# Mutating a minibinder against an ArnR1-like winged helix-turn-helix protein

The target is an ArnR1-like winged helix-turn-helix domain-containing protein from the TACK group.

Target sequence: MIFYLSVSPPERSLIIEVEGKSYELDWRRIAVLLALRWVRFNALPLARFQTIETDPGKLRALVEELKAMKLIEEFTVGRSSIIYLTEEGVKVAVKIENIARESRLLQEQLSSSGMNYKV

Starting binder: MSKKEKLLKELLENLDFEKYFKEAQKLVDEGEIDEDEADEIIIEGAIVYVVYLLHSLAGKPEEFIKELKKELNQ

Structure prediction before any mutation:
């Protein structure tokens, strides 16, 4: 199921730093990395990502940018493309997961203690 | 209500992304959904996760969840 959002996704990017390298990623690029992180073998057919970006040209550009960052790789089987996380892509995806987990824990701590705490 | 809709509704009530992904994998393992359906569930969960994360960093996580709950209850 593709859900329609009446609330637009934020148009801001995150800057993710891993081992001295910085990656600027918008919500679509982050969603691609997380989806790949959570599936078996960290790989999906390119066509699956049409729910994230419906314009084929923009989807290709998104994939080429992630490849240029060396966060994903692509191989072709017939006319189908499979994209998968590189080792660096896994590290970036895990970092993003940790940011979200730490933010939730901070909110829970603030609710119970009433103190400000930044991660 | 489909299995996908049930999982998404539960996710929006408790914000437990780990449970959401584990339950999707369990449904595949039990033969209740196929791999294509599981891929779709995982991608939809990833979209919710990242949009929730970005709204949280902007200090407004609840407004996105509230609006999505409205869409699902219609």
């Amino acid at each position: 199921m593709i859900f329609y959002l009446s609330v637009s996704p934020p148009e801001r990017s995150l800057i993710i730093e891993v081992e001295g390298k910085s990656y600027e990623l918008d919500w679509r690029r982050i969603a691609v990395l997380l989806a790949l992180r959570w599936v078996r073998f960290n790989a999906l057919p390119l066509a699956r990502f049409q729910t994230i970006e419906t314009d084929p040209g923009k989807l290709r550009a998104l994939v080429e940018e992630l490849k240029a960052m060396k966060l994903i790789e692509e191989f072709t089987v017939g006319r189908s493309s499979i994209i998968y996380l590189t080792e660096e892509g896994v590290k970036v995806a895990v970092k993003i997961e940790n940011i979200a987990r730490e933010s939730r824990l901070l909110q829970e701590q603030l609710s119970s203690s009433g103190m400000n705490y930044k991660v | 209500m489909s299995k996908k809709e049930k999982l998404l509704k539960e996710l929006l009530e408790n914000l437990d992304f780990e449970k959401y992904f584990k339950e999707a994998q369990k449904l595949v393992d039990e033969g209740e959904i196929d791999e294509d359906e599981a891929d779709e569930i995982i991608i939809e969960g990833a979209i919710v996760y990242v949009v929730y994360l970005l709204h949280s960093l902007a200090g407004k996580p609840e407004e996105f969840i509230k609006e999505l709950k409205k869409e699902l209850n219609q």

Every structure and binding outcome here is predicted by computation, not measured.

## 1. Variant E44→L

Quick pass on E44→L: predicted to be binding-neutral, so the starting binder remains the template for further mutations. In binder helix 3, E44 hydrogen-bonds to the backbone of target M1 and I2, whereas leucine keeps only the contact with target F3. Those bonds at the tip of the target chain appear dispensable.

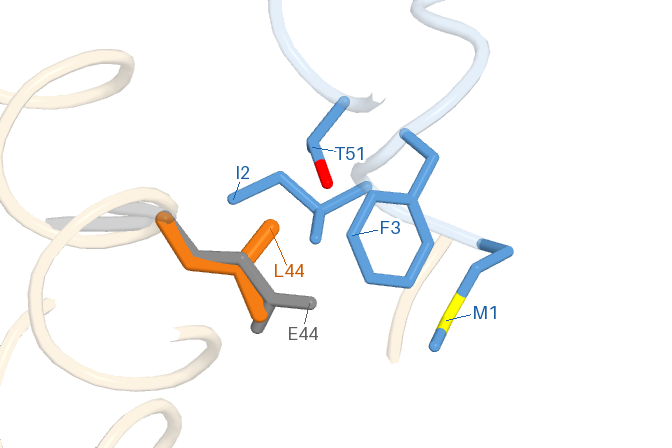
E44→L beside target M1, I2 and F3, with the old side chain gray, the new one orange and target residues blue. Only one of the repeated predictions is pictured each time, with dashes for its possible hydrogen bonds; the text follows the consensus of the predictions, so the two can differ.

## 2. Variant L54→R

The modelled grip of the L54→R variant loosens, and the mutation is dropped. L54, late in helix 3, nestles against target P10, L14 and W27, while arginine reaches only target P9. A long, charged side chain probably fits this nonpolar patch poorly.

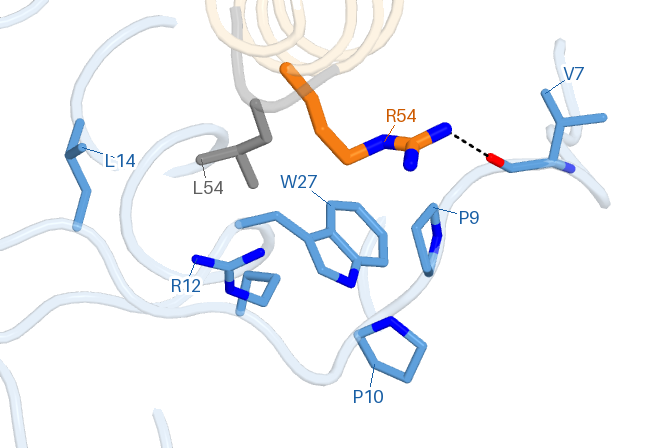
L54→R with target P9, P10, L14 and W27.

## 3. Variant I47→V

The predicted affinity of I47→V comes out even with the template, which stays. From the middle of helix 3, either side chain meets target F3, W27 and I52, so isoleucine's extra carbon seems to add little.

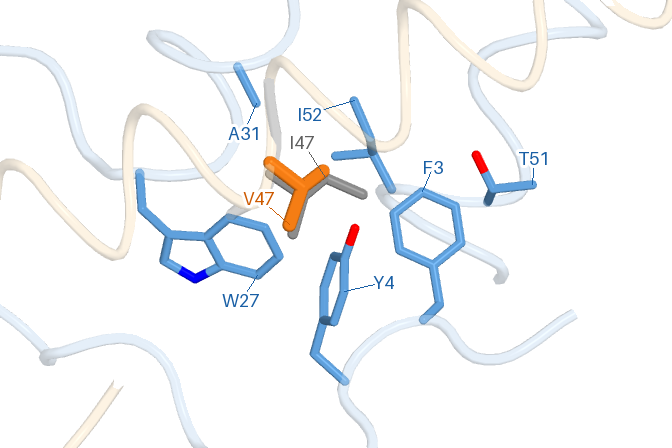
I47→V among target F3, W27 and I52.

## 4. Variant V48→D

Quick pass on V48→D: it seems to hurt predicted binding and is not kept. V48 in helix 3 rests against target F3, but aspartate only grazes target Y4, and binder E71 loses a hydrogen bond to the target S6 backbone. A carboxylate is likely a poor replacement for nonpolar surface beside an aromatic ring.

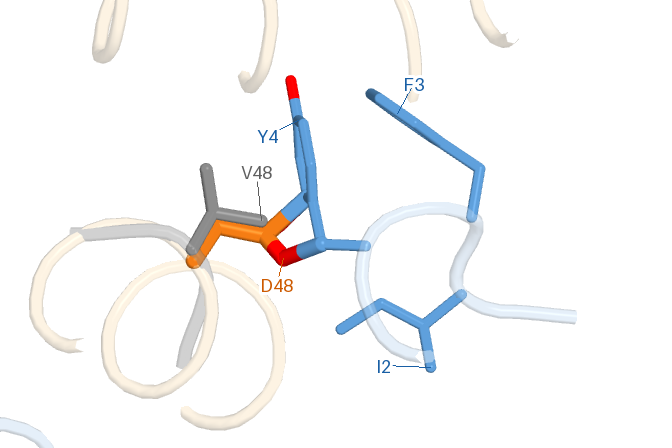
V48→D near target I2, F3 and Y4.

## 5. Variant V51→K + L53→F

With V51→K + L53→F, the computed grip tightens. Both positions lie in helix 3. V51 touches only target P9; lysine keeps that contact, lies against target W27 and hydrogen-bonds to the backbone of target L5 and V7. F53 retains leucine's contacts with target I99 and A100 and adds L14 and S103.

Lysine's long stem suits an aromatic face and its amino group suits backbone carbonyls, while phenylalanine offers more nonpolar surface. Either mutation could account for the gain, and both enter the template.

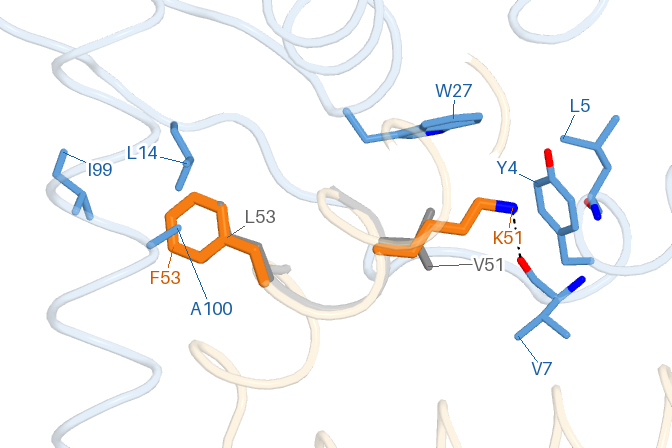
V51→K + L53→F with target L5, V7, L14, W27, I99 and A100.

## 6. Variant Y49→F

Set against the new template, Y49→F comes out even in predicted affinity and is not adopted. Both rings reach from helix 3 to target L34, W38 and A100, suggesting that the tyrosine hydroxyl contributes little.

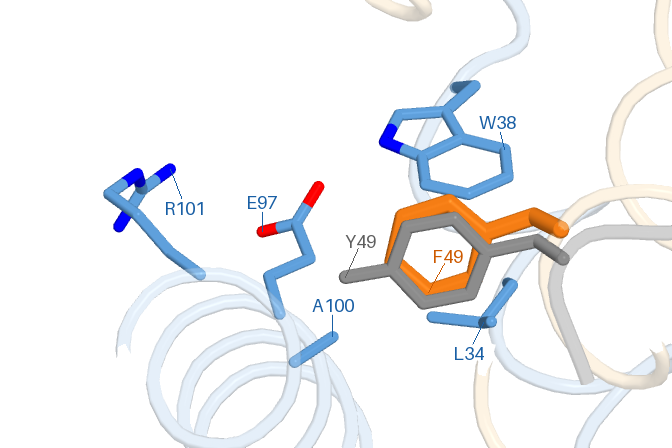
Y49→F beside target L34, W38 and A100.

## 7. Variant I42→L

Quick pass on I42→L: binding-neutral in the model, leaving the template unchanged. Leucine preserves this helix 3 position's contacts with target W38 and V39. Nearby contacts shift, but the patch apparently accepts either branching pattern.

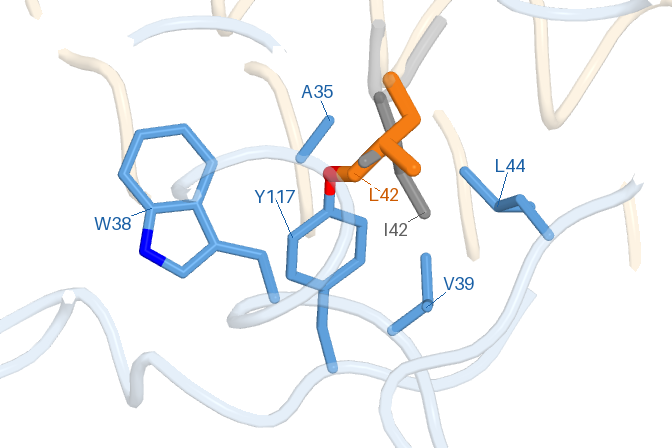
I42→L with target A35, W38 and V39.

## 8. Variant E44→K + L57→V

The predicted grip of E44→K + L57→V neither tightens nor loosens, and neither helix 3 mutation is kept. In this template E44 hydrogen-bonds to target Y4; lysine instead leans on target F3. The shorter V57 gives up leucine's contact with target L14. Both positions look tolerant, although opposing effects could be cancelling.

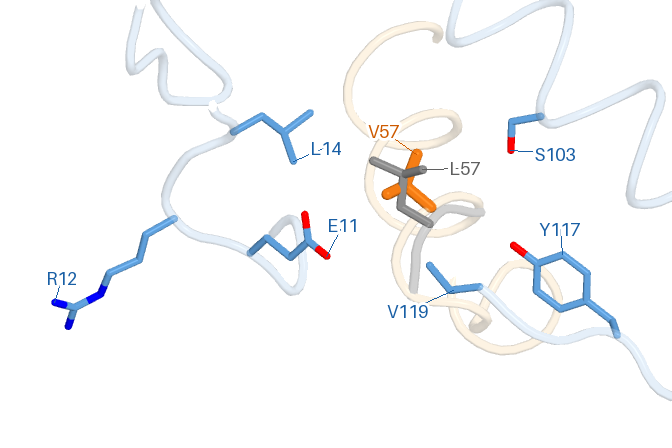
L57→V near target L14, S103, Y117 and V119.

## 9. Variant Y49→K + V50→F

The computed affinity of Y49→K + V50→F falls far behind, so the template stands. In helix 3, Y49 covers target L34, W38 and A100, and V50 fits against target W27, I30 and A31. The variant cannot be placed reliably, so its contacts are unknown. Lysine may put charge on a nonpolar surface, phenylalanine may crowd a tight space, or both.

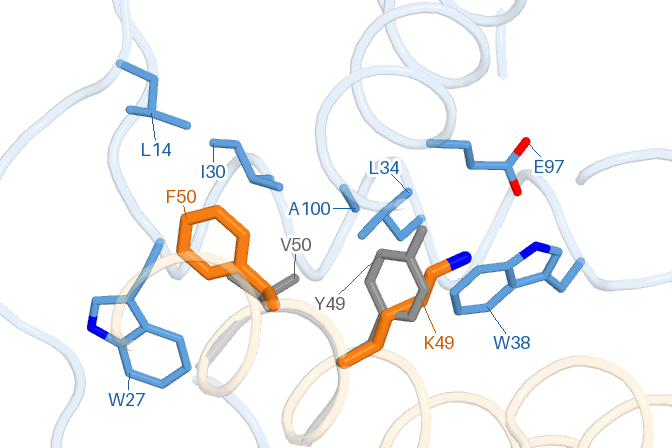
Y49→K + V50→F with target W27, I30, L34, W38 and A100.

## 10. Variant L54→E

Quick pass on L54→E: predicted to hurt binding badly, and discarded. Leucine contacts target P10, R12, L14 and W27, of which glutamate keeps only P10. Binder K51 also loses its contact with target W27 and its bond to the target L5 backbone. Since both charges fare poorly at position 54, the likely requirement is nonpolar packing.

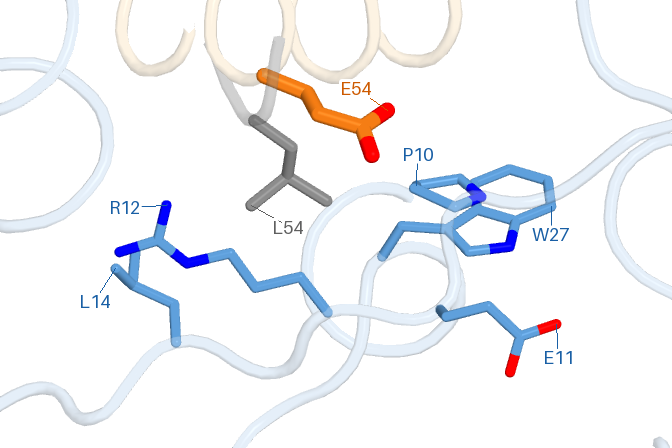
L54→E among target P10, R12, L14 and W27.

## 11. Variant A46→L

The modelled grip of A46→L loosens sharply, so alanine stays. A46 faces target L34, A35 and W38 from helix 3. Leucine loses target W38, as does binder I42, and binder Y49 parts from target L34. The extra bulk plausibly wedges the helices apart, and new contacts from binder F17 and E18 to target W38 do not compensate.

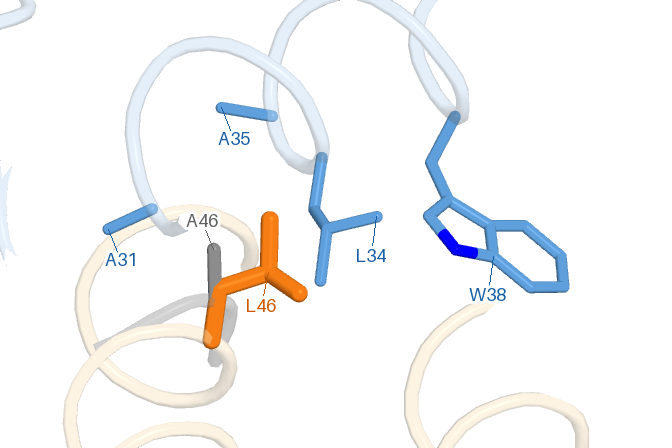
A46→L opposite target A31, L34, A35 and W38.

## 12. Variant E5→Q

In expected affinity, E5→Q draws level with the template and is left out. In helix 1, glutamate only skims target F3 and glutamine only skims target M1, so the charge probably has little to act on.

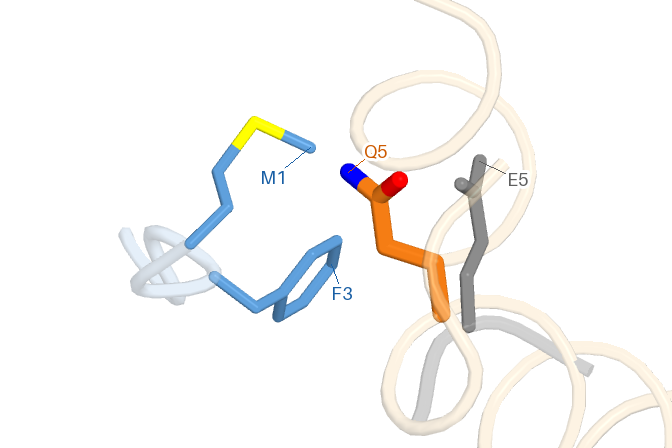
E5→Q near target M1 and F3.

## 13. Variant E44→Q

Quick pass on E44→Q: predicted to help binding. Glutamate's hydrogen bond to target Y4 gives way to a glutamine that lies against target F3 and bonds to its backbone. Binder F53 also gains target I96, and binder F64 gains target L5.

Leucine and lysine at position 44 touch the same phenylalanine without that bond, so the benefit may come from a neutral amide that both packs and hydrogen-bonds there. Q44 joins K51 and F53 in the template.

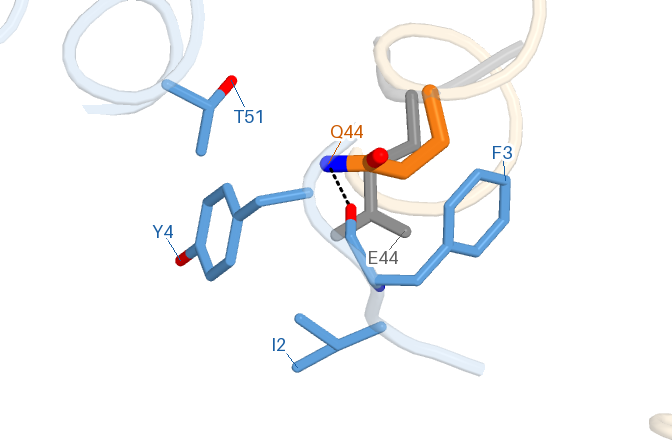
E44→Q with target I2, F3 and Y4.

## 14. Variant I43→N + P61→Y

The predicted grip of I43→N + P61→Y loosens greatly, and the pair is dropped. I43 in helix 3 sits among target L44, R48 and I52, while P61 in helix 4 hardly reaches target Q107. No dependable bound arrangement emerges for the variant. Lost hydrophobic packing at 43 is a plausible cause, but replacing the proline could also disturb the binder's fold.

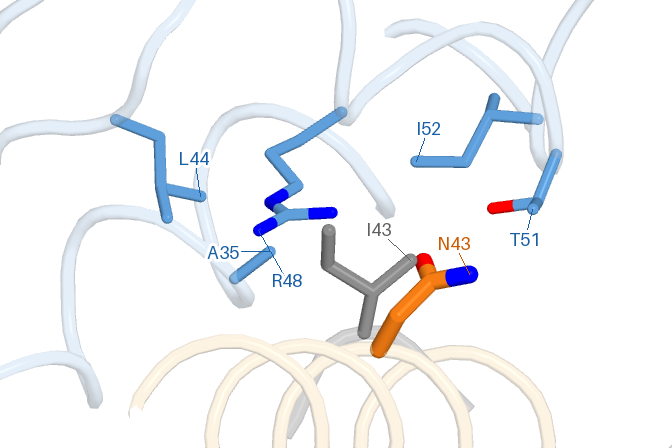
I43→N, laid onto the template's pose, with target L44, R48 and I52.

## 15. Variant Q25→H

The computed affinity of Q25→H comes out ahead, and this variant becomes the template. Q25 in helix 2 has no consistent target partner. Histidine hydrogen-bonds to the backbone of target W38 and rests against target V39 and R40. This added foothold seems to outweigh the losses: binder A46 and Y49 leave target W38, and binder D39 loses its salt bridge to target R48.

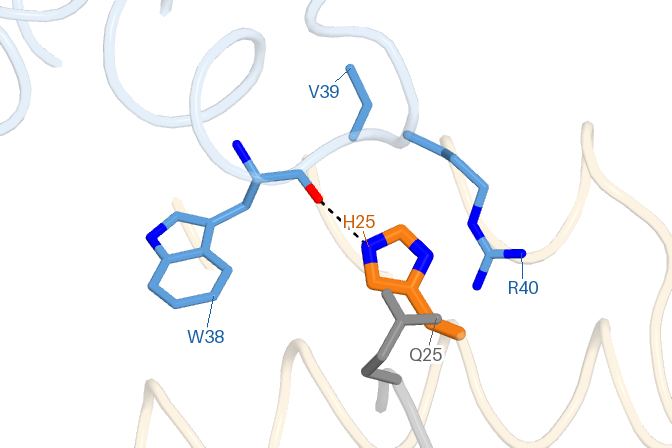
Q25→H beside target W38, V39 and R40.

## 16. Variant V50→A

Quick pass on V50→A: binding-neutral by prediction, so valine stays. Alanine still meets target W27, I30 and A31. Helix 3 apparently runs close enough to the target here for a methyl group to suffice.

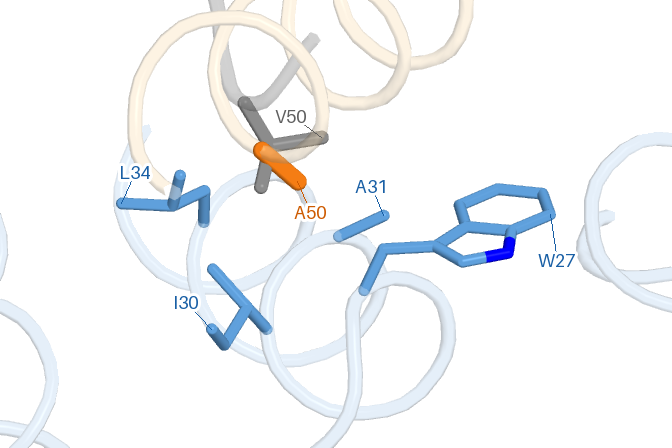
V50→A facing target W27, I30 and A31.

## 17. Variant V50→A + H55→F

The modelled grip of V50→A + H55→F neither tightens nor loosens, and the template holds. A50 again keeps valine's partners. Late in helix 3, H55 touches target V7 and P10 and hydrogen-bonds to the target S8 backbone. Phenylalanine forfeits the bond but lies along target V7 through P10, so broader packing may make up the difference.

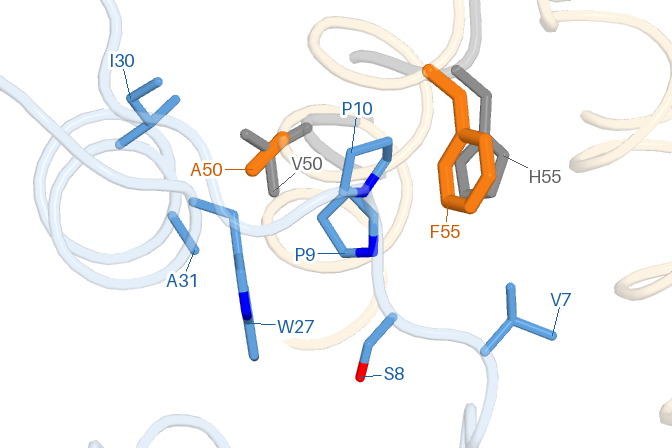
V50→A + H55→F with target V7, S8, P9, P10, W27, I30 and A31.

## 18. Variant I42→V + L72→I

The predicted affinity of I42→V + L72→I comes out far behind the template, and neither mutation is carried forward. V42 in helix 3 keeps target W38 and V39 and adds A35, while position 72 in helix 4 touches target F3 either way. Some contacts elsewhere come and go, but they do not explain so large a drop.

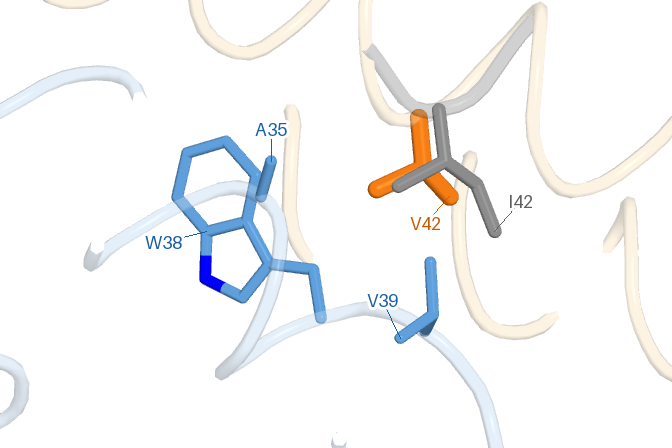
I42→V beside target A35, W38 and V39.

## 19. Variant D39→M

Quick pass on D39→M: expected to hurt binding, so aspartate stays. Early in helix 3, D39 touches target L44, and methionine extends to target P45 and R48 as well. Meanwhile binder E18 loses target W38 and binder Y49 loses target E97. A negative charge near target R48 may be worth more than the added packing, although this template has no salt bridge from D39.

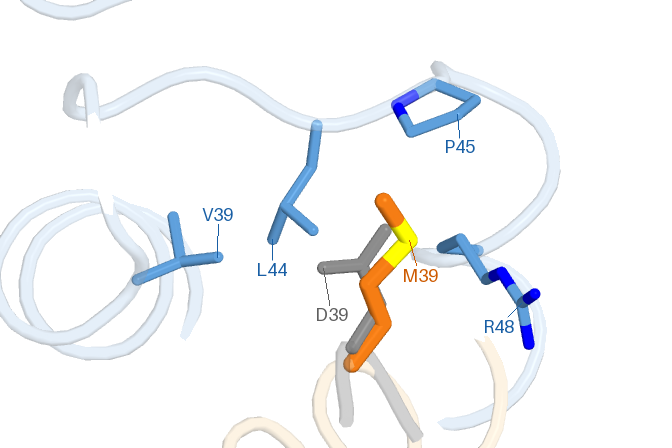
D39→M with target L44, P45 and R48.

## The final design

The best design overall carries Q25→H + E44→Q + V51→K + L53→F. It is predicted to bind far better than the starting binder, and its interface is modelled with confidence.

Final binder: MSKKEKLLKELLENLDFEKYFKEAHKLVDEGEIDEDEADEIIIQGAIVYVKYFLHSLAGKPEEFIKELKKELNQ

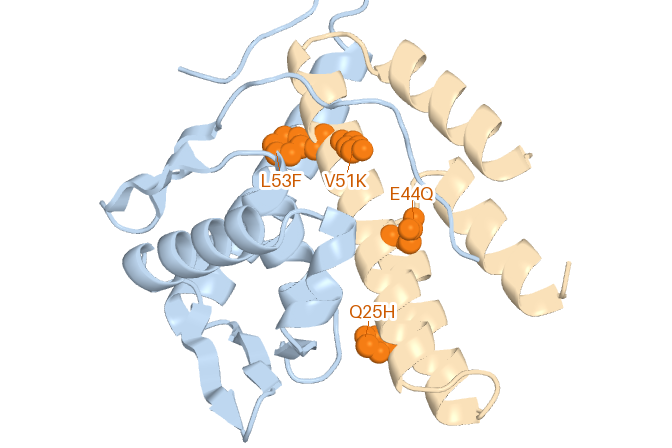
The final complex, with the target pale blue, the binder pale orange and side chains that differ from the start as orange spheres.

## What this target wants from a binder

The predictions favor a largely nonpolar face on binder helix 3, with sizes matched to the target. Binder L54 serves the patch at target P10, L14 and W27, and binder V48 covers target F3. Position 46 favors a small alanine against target L34 and A35. Position 50 accepts valine or alanine, 47 isoleucine or valine, 42 isoleucine or leucine, and 49 tyrosine or phenylalanine.

Around that face, they favor side chains that pack while hydrogen-bonding to target backbone: glutamine at 44 for target F3 and histidine at 25 for target W38. Lysine at 51 does likewise along target L5 and V7, though its benefit is seen only together with phenylalanine at 53.

The predictions argue against charge at binder position 54, aspartate at 48, bulk at 46 and methionine at 39. They also strongly disfavor Y49→K + V50→F, I43→N + P61→Y and even the conservative I42→V + L72→I, without showing which member of each pair is responsible.